Engineer: The site's most distinctive residue is the lysine that normally carries biotin in this target, the biotin carboxyl carrier protein subunit of a bacterial acetyl-CoA carboxylase.

The target sequence is: MGNLVSPLAGNVWKINVSVGDVVEMDDEVIILEALKMETPIYASDAGTVVKIAVKEGESVSEDQVLVVIE

The starting antibody Fv is: VH: QVQLQQSRAELARPGASVKMSCKASGYTFTISLIQWVKQRPGQALEWIGYISFYNGITKNNQKFKDKATLTADKSSSTAYMQLSSLTSDDSAVYYCARKEVGSEYWGQGTTLTVSS VL: DIVLTQSPAILSVTPGDSVSLSCRASQSVNTLLHWYQQRSHESPRLLITYANILASGIPSRFSGNGSGTDFTLNINSVETEDFGMYFCQQTKRGIGTFGGGTKLEIK

Co-folded model of the target and the binder:
């Protein structure tokens, strides 16, 4: 685990974690909005959130770093 | 406005398979997640799983791993669920649903009756 | 596996009463908790998403609160159309587990 990136362009609708949170594989970390649809972004492995690189309401591009998990 | 139209009621024998559909209209479904839910008469809702039109990835409730197979056809905006090796416990109403930001759309349900 | 326990199983009330429905998770689901209404012979309807966000088109007499393991759906001044089943759902790890439901019925 390292960088959790966006799989598509969209807007950050909800951030479900804070720096310092421990996450497990498949935890729902961020919800994106694309074309009014919710797109959950899941952790791919366990770790601790060390950085949240985006804010709710922010537009993001495909492959943009959203969260760093170590 | 998004609508989910589910296929008509099914009657099947034990041991058979059925495939039901959930057709979406309104928006392009290339990024959609479609969830499937089971409800036996008078019982709680049971989550079966979801399928992503975006990348075809599925996630299933472990209880339904070998029972339900989820597929999708992007070109027709239709999601499918196949139920195999039917038993009377599979008799239920099956719903599909799609979540949007701040709302959720549900199909009308497909009733499956499994009788010998 | 995460288990959701809803209480009470049945709640008998008179229109105009205010009520609270409980959903308790066996482990933390953070704010990934959603509330649904199901009237007799209808599909479920989303009321509250992510613990406290009112779904589009839902009357403001509905509200939700909680995080972690303890969640509440509030209905301020129950109306006749509010009778039916209420389910909570958690979506942690992409697994959409439902609670057993609370039946809201007329006294």
């Amino acid at each position: 685990m390292g960088n959790l990136v966006s799989p598509l362009a969209g807007n950050v609708w909800k951030i479900n974690v804070s720096v310092g949170d421990v996450v497990e594989m498949d935890d729902e970390v961020i919800i994106l909005e694309a074309l009014k649809m919710e797109t959950p972004i899941y952790a791919s492995d366990a770790g601790t959130v060390v950085k949240i690189a985006v804010k709710e309401g922010e537009s993001v591009s495909e492959d943009q770093v959203l969260v760093v998990i170590e | 406005q998004v609508q989910l139209q589910q296929s008509r009621a099914e009657l099947a024998r034990p041991g058979a398979s059925v495939k039901m559909s959930c057709k979406a209209s309104g928006y392009t479904f290339t990024i959609s997640l479609i969830q499937w839910v089971k409800q036996r008469p008078g019982q709680a809702l049971e989550w079966i799983g979801y399928i992503s039109f975006y990348n075809g990835i599925t996630k299933n409730n472990q209880k339904f791993k070998d029972k339900a197979t989820l597929t999708a056809d992007k070109s027709s905006s239709t999601a499918y669920m196949q139920l195999s090796s039917l038993t009377s416990d599979d008799s239920a109403v099956y719903y599909c649903a799609r979540k949007e930001v701040g709302s959720e759309y549900w199909g009308q349900g497909t009733t499956l009756t499994v009788s010998s | 596996d995460i288990v959701l326990t809803q209480s009470p199983a049945i709640l008998s009330v008179t229109p105009g009463d205010s009520v609270s429905l409980s959903c308790r998770a066996s482990q933390s689901v953070n704010t990934l908790l959603h509330w649904y209404q199901q009237r007799s012979h209808e599909s479920p309807r989303l009321l509250i998403t992510y613990a406290n966000i009112l779904a589009s088109g839902i009357p403001s007499r509905f509200s939700g609160n909680g995080s972690g393991t303890d969640f509440t759906l509030n209905i301020n001044s129950v109306e006749t159309e509010d009778f039916g089943m209420y389910f909570c759902q958690q979506t942690k790890r992409g697994i959409g587990t439902f609670g057993g439901g609370t039946k809201l019925e007329i006294k």

Analyst: All structures and outcomes here are computed predictions, untested by experiment. Numbering runs sequentially along each chain, without an antibody scheme. HC and LC mark the binder's heavy and light chains, and unmarked residues are the target's.

Engineer: HC Y50, in CDR-H2, grazes the target's Y42. What does HC Y50H do?

Analyst: It is predicted to be tolerated, with no clear gain, so the starting design remains the current lead. Histidine also just brushes Y42, which may be why the exchange matters little.

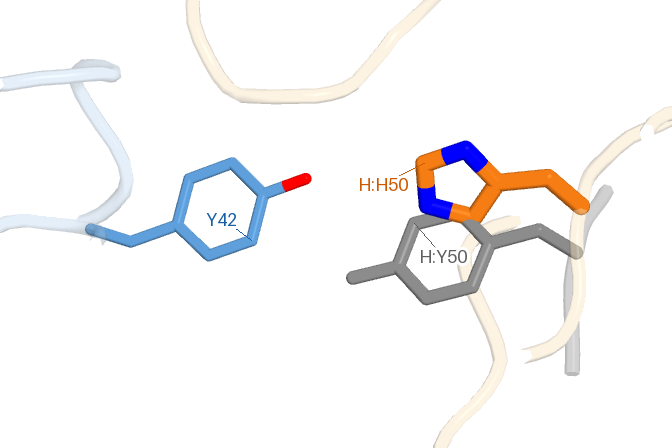
HC Y50H is shown beside Y42, with the old side chain gray, the new one orange and the target blue. The close-ups each come from a single predicted structure, whose polar contacts are dashed; a bond that most other predictions lack is treated as absent in the text.

Engineer: What about HC Y54N with LC T31N? The tyrosine has no consistent contact, and the threonine skims K14 and N16.

Analyst: That design is a poorer predicted binder and is dropped. Its placement on the target is uncertain, so contacts cannot explain why.

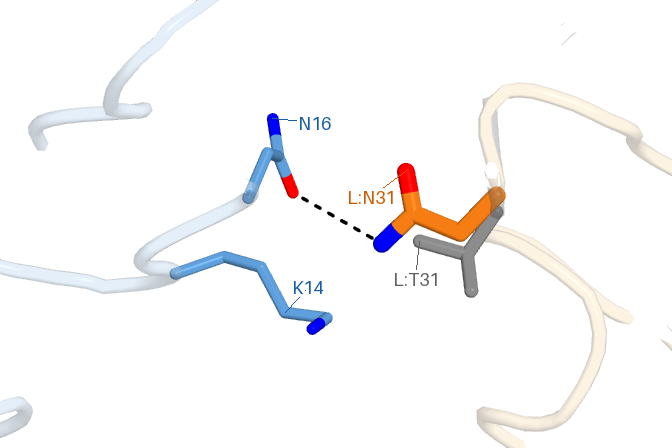
LC T31N is shown with target K14 and N16.

Engineer: Take HC S52L, LC L32S and LC K92R. HC S52 has no stable partner, LC L32 rests against N16 and E28, and LC K92 against D27.

Analyst: The modelled interface improves, making this the current lead. LC S32 hydrogen-bonds to N16 and E28, LC R92 bonds to the backbone of E28, and HC L52 makes no lasting contact. Hydrogen bonding plausibly suits this polar patch, though no replacement can be credited alone.

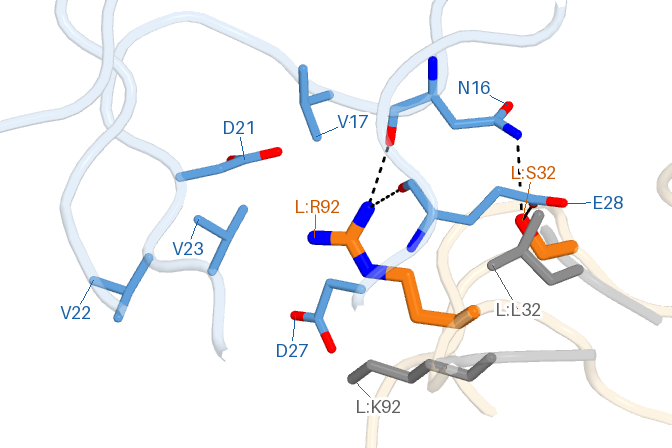
LC K92R and LC L32S are shown near target N16, D27 and E28.

Engineer: How do HC G102L, LC Y50N and LC T91I fare? The glycine grazes W13 and E38. The tyrosine lies against W13, K14, E28 and I31, and both it and the threonine hydrogen-bond to E28.

Analyst: Together they are expected to hurt, and none is kept. HC L102 meets W13, but LC N50 retains only K14 and LC I91 hardly reaches E28. Losing the aromatic cover and the bonds to E28 probably outweighs the gain.

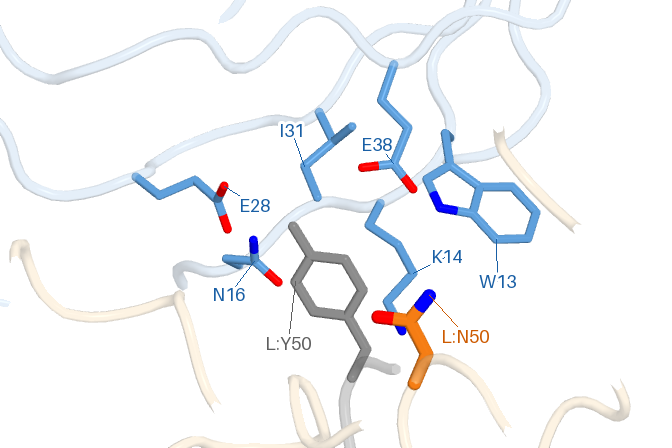
LC Y50N is shown with target W13, K14, E28 and I31.

Engineer: In the current lead, HC I31 has no persistent contact and HC S32 brushes M37. What follows from HC I31Y with HC S32A?

Analyst: A better predicted binder, which becomes the current lead. HC Y31 settles against L8, A34, L35 and M37, while HC A32 still only brushes M37. A ring covering this hydrophobic patch beside K36 is the likely reason, although the replacements come together.

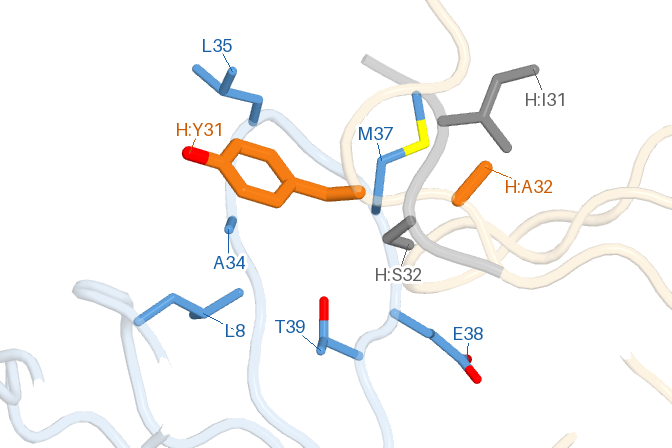
HC I31Y and HC S32A are shown with target L8, A34, L35 and M37.

Engineer: And if HC Y31R replaces the ring on that patch?

Analyst: The modelled interface deteriorates, so tyrosine stays. Arginine holds only L8, and HC Y54 loses a contact with P7. A flexible, charged side chain seems a poor match for this nonpolar surface.

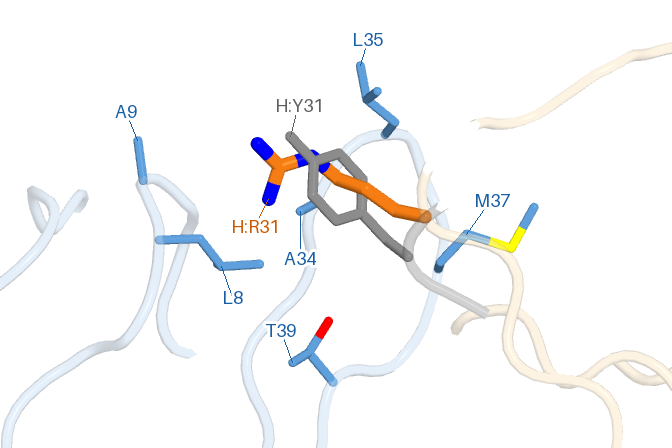
HC Y31R is shown with target L8, A34, L35 and M37.

Engineer: Consider HC L33Y, HC Y50F and LC R92H. HC L33 sits on P40 and HC Y50 on Y42, while LC R92 has a salt bridge to D27 and a backbone bond to E28.

Analyst: The combination is predicted to be damaging and is set aside. The new HC rings keep P40 and Y42, but LC H92 merely skims D27. The arginine's lost bonds may be responsible, as may the extra bulk at HC position 33.

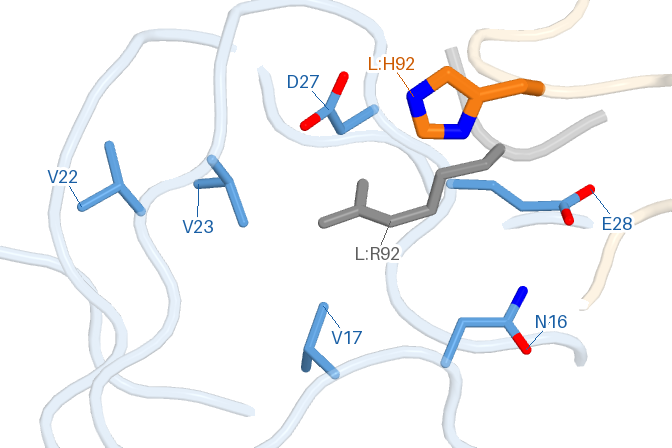
LC R92H is shown near target D27 and E28.

Engineer: LC I95, in CDR-L3, has no regular target partner. What happens with LC I95T?

Analyst: It is expected to help and joins the current lead. Threonine has no such partner either, so any effect is presumably indirect. Backbone hydrogen bonds appear between HC Y31 and T39 and between HC K99 and E38, while LC R92 loses its salt bridge. The loops may be settling differently.

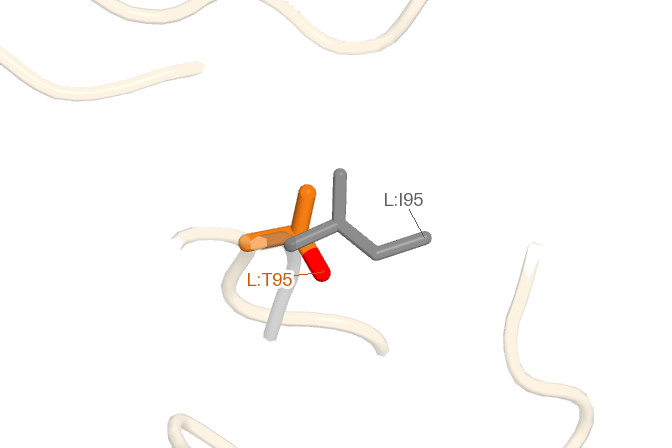
LC I95T is shown with no target residue close enough to draw.

Engineer: What of HC A32M, HC L33Y and HC E100Y? The alanine grazes M37, the leucine contacts P40 and the glutamate lies against K36.

Analyst: This design is a poorer predicted binder, and the current lead stands. HC M32 reaches M37, HC Y33 keeps P40, and HC Y100 meets K36 and M37. However, HC Y31 loses its bond to T39, and HC Y54 leaves P7 and L8. The added bulk may displace these neighbors.

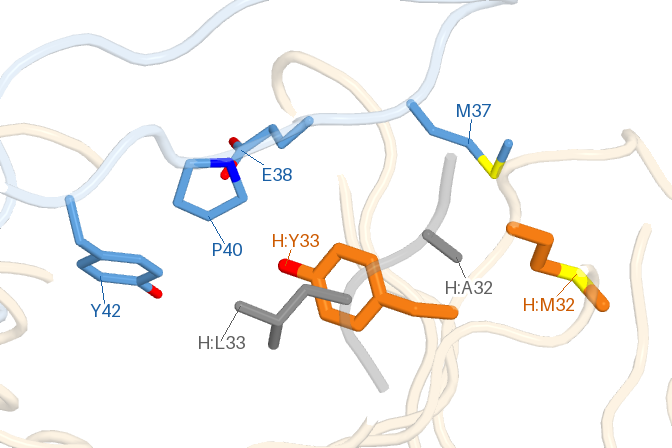
HC L33Y and HC A32M are shown with target M37 and P40.

Engineer: Suppose only the leucine on P40 changes, through HC L33W.

Analyst: The modelled interface deteriorates sharply, so leucine is retained. Tryptophan touches T39 as well as P40, but HC Y31 loses M37, HC Y54 loses P7 and LC I53 loses W13. The large ring probably shifts how the whole binder sits.

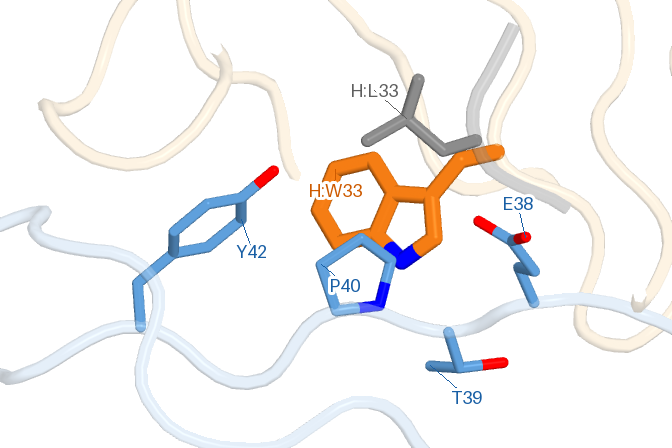
HC L33W is shown with target T39 and P40.

Engineer: Another design has HC T30V, HC Y54N and LC I53G. HC T30 skims M37, HC Y54 covers P7, L8 and T39, and LC I53 leans on W13.

Analyst: It is a much poorer predicted binder and is discarded. None of the new residues holds a contact, and HC Y31 loses L35, M37 and its bond to T39. Stripping hydrophobic packing from both chains is a plausible cause.

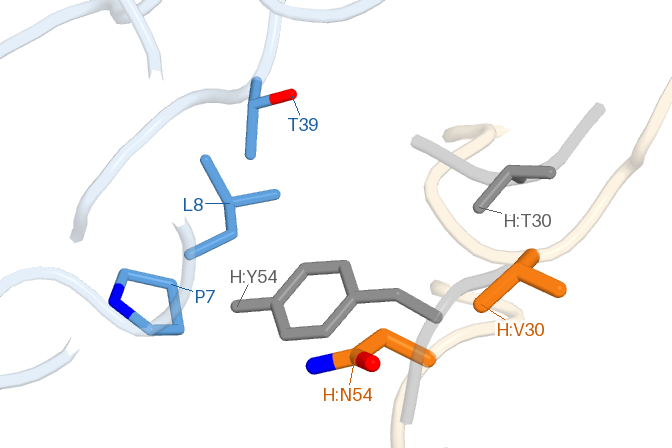
HC Y54N and HC T30V are shown with target P7, L8 and T39.

Engineer: How about HC Y31R, HC L33K and LC R93Y? The tyrosine covers the patch around L35, the leucine meets P40, and the arginine forms a salt bridge with D27.

Analyst: These are predicted to be severely damaging and are not adopted. HC R31 keeps only L8, HC K33 trades P40 for a hydrogen bond to Y42, and LC Y93 touches D27 without pairing charges. The design likely suffers from adding charge at nonpolar spots while removing it from an acidic one.

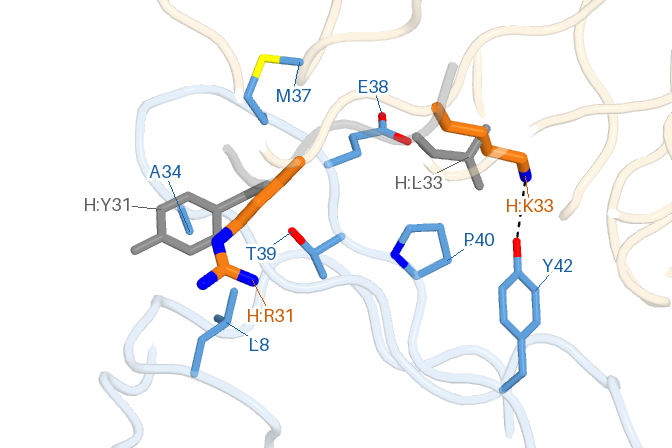
HC Y31R and HC L33K are shown with target L8, M37, P40 and Y42.

Engineer: What does HC L33A alone do to the position facing P40?

Analyst: It is expected to hurt, leaving the current lead unchanged. Alanine falls short of P40, and HC Y31 loses M37. Taken with the tryptophan, tyrosine and lysine designs, this suggests a preference for a medium-sized hydrophobic side chain.

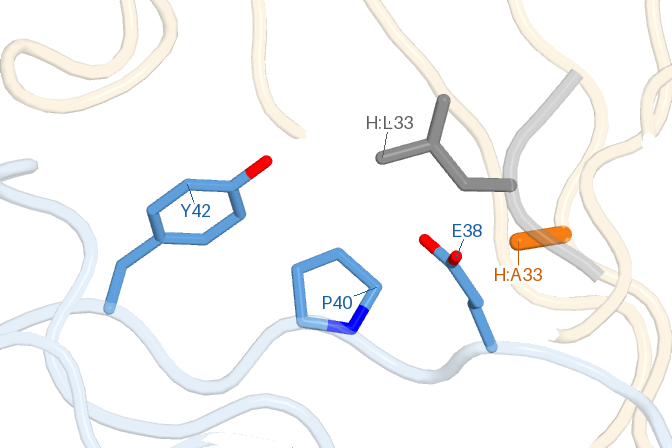
HC L33A is shown with target E38, P40 and Y42.

Engineer: HC I57, in CDR-H2, makes no sustained contact. How does HC I57K compare?

Analyst: The replacement is predicted to be advantageous and enters the current lead. Lysine forms a salt bridge with D26 and lies along Y42, probably because it offers both reach and a complementary charge. Elsewhere, LC N30 gains hydrogen bonding to D21, and LC T31 to N16.

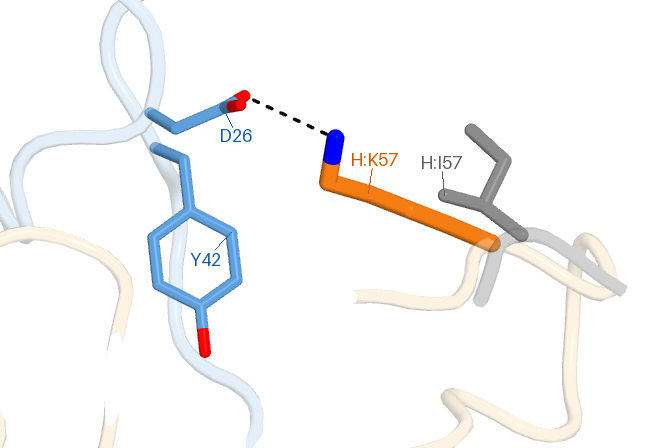
HC I57K is shown with target D26 and Y42.

Engineer: Consider HC Y54F, LC R92Y and LC G94V. HC Y54 contacts P7, L8 and T39, LC R92 again pairs with D27 and bonds to E28, and LC G94 brushes D26 and D27.

Analyst: The modelled interface deteriorates greatly, and the design is dropped. HC F54 loses T39, while LC Y92 loses the salt bridge and the side-chain bond to E28. LC V94 gains contacts with D26 and Y42, but the bridge from HC K57 to D26 disappears. Reduced charge pairing may explain much of this.

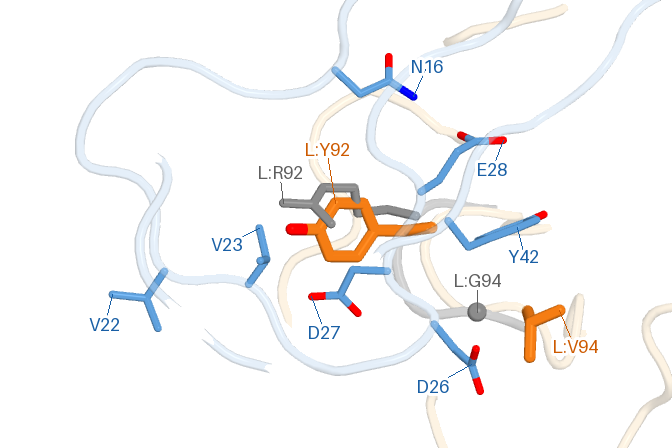
LC R92Y and LC G94V are shown with target D26, D27, E28 and Y42.

Engineer: Which design is best overall?

Analyst: The one carrying HC I31Y, HC S32A, HC S52L, HC I57K, LC L32S, LC K92R and LC I95T, a far better predicted binder than the start.

Its sequence is: VH: QVQLQQSRAELARPGASVKMSCKASGYTFTYALIQWVKQRPGQALEWIGYILFYNGKTKNNQKFKDKATLTADKSSSTAYMQLSSLTSDDSAVYYCARKEVGSEYWGQGTTLTVSS VL: DIVLTQSPAILSVTPGDSVSLSCRASQSVNTSLHWYQQRSHESPRLLITYANILASGIPSRFSGNGSGTDFTLNINSVETEDFGMYFCQQTRRGTGTFGGGTKLEIK

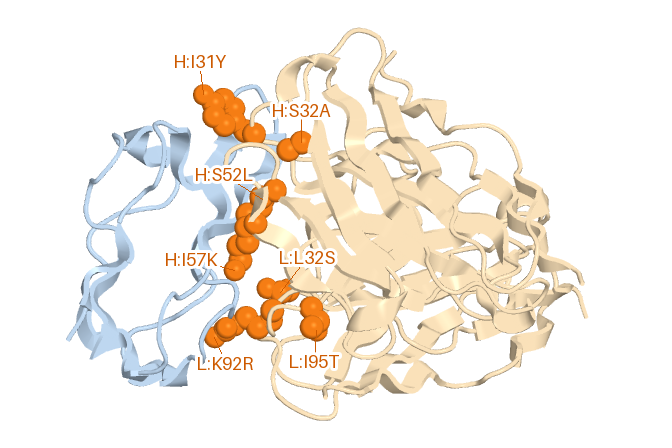
The final complex is shown with the target pale blue, the binder pale orange and side chains that differ from the start as orange spheres.

Engineer: What does this target want from a binder?

Analyst: The predictions favor aromatic rings over its nonpolar patches: HC Y31 on L8, A34, L35 and M37, HC Y54 on P7 and L8, and LC Y50, helped by LC I53, on W13. P40 suits the moderate size of HC L33. The acidic D26 and D27 favor positive partners at HC K57, HC K59, LC R92 and LC R93, while E28 takes hydrogen bonds from the small, polar LC S32 and LC T91. In CDR-H3, HC K99 and HC V101 pair backbone to backbone with E38 and K36.

The predictions disfavor arginine at HC position 31 and either a bulky ring or a tiny side chain at HC position 33. With less certainty, since those replacements come in groups, they also argue against removing the contacting tyrosines or the CDR-L3 arginines. A new local contact is not expected to help if it unseats the packing around it.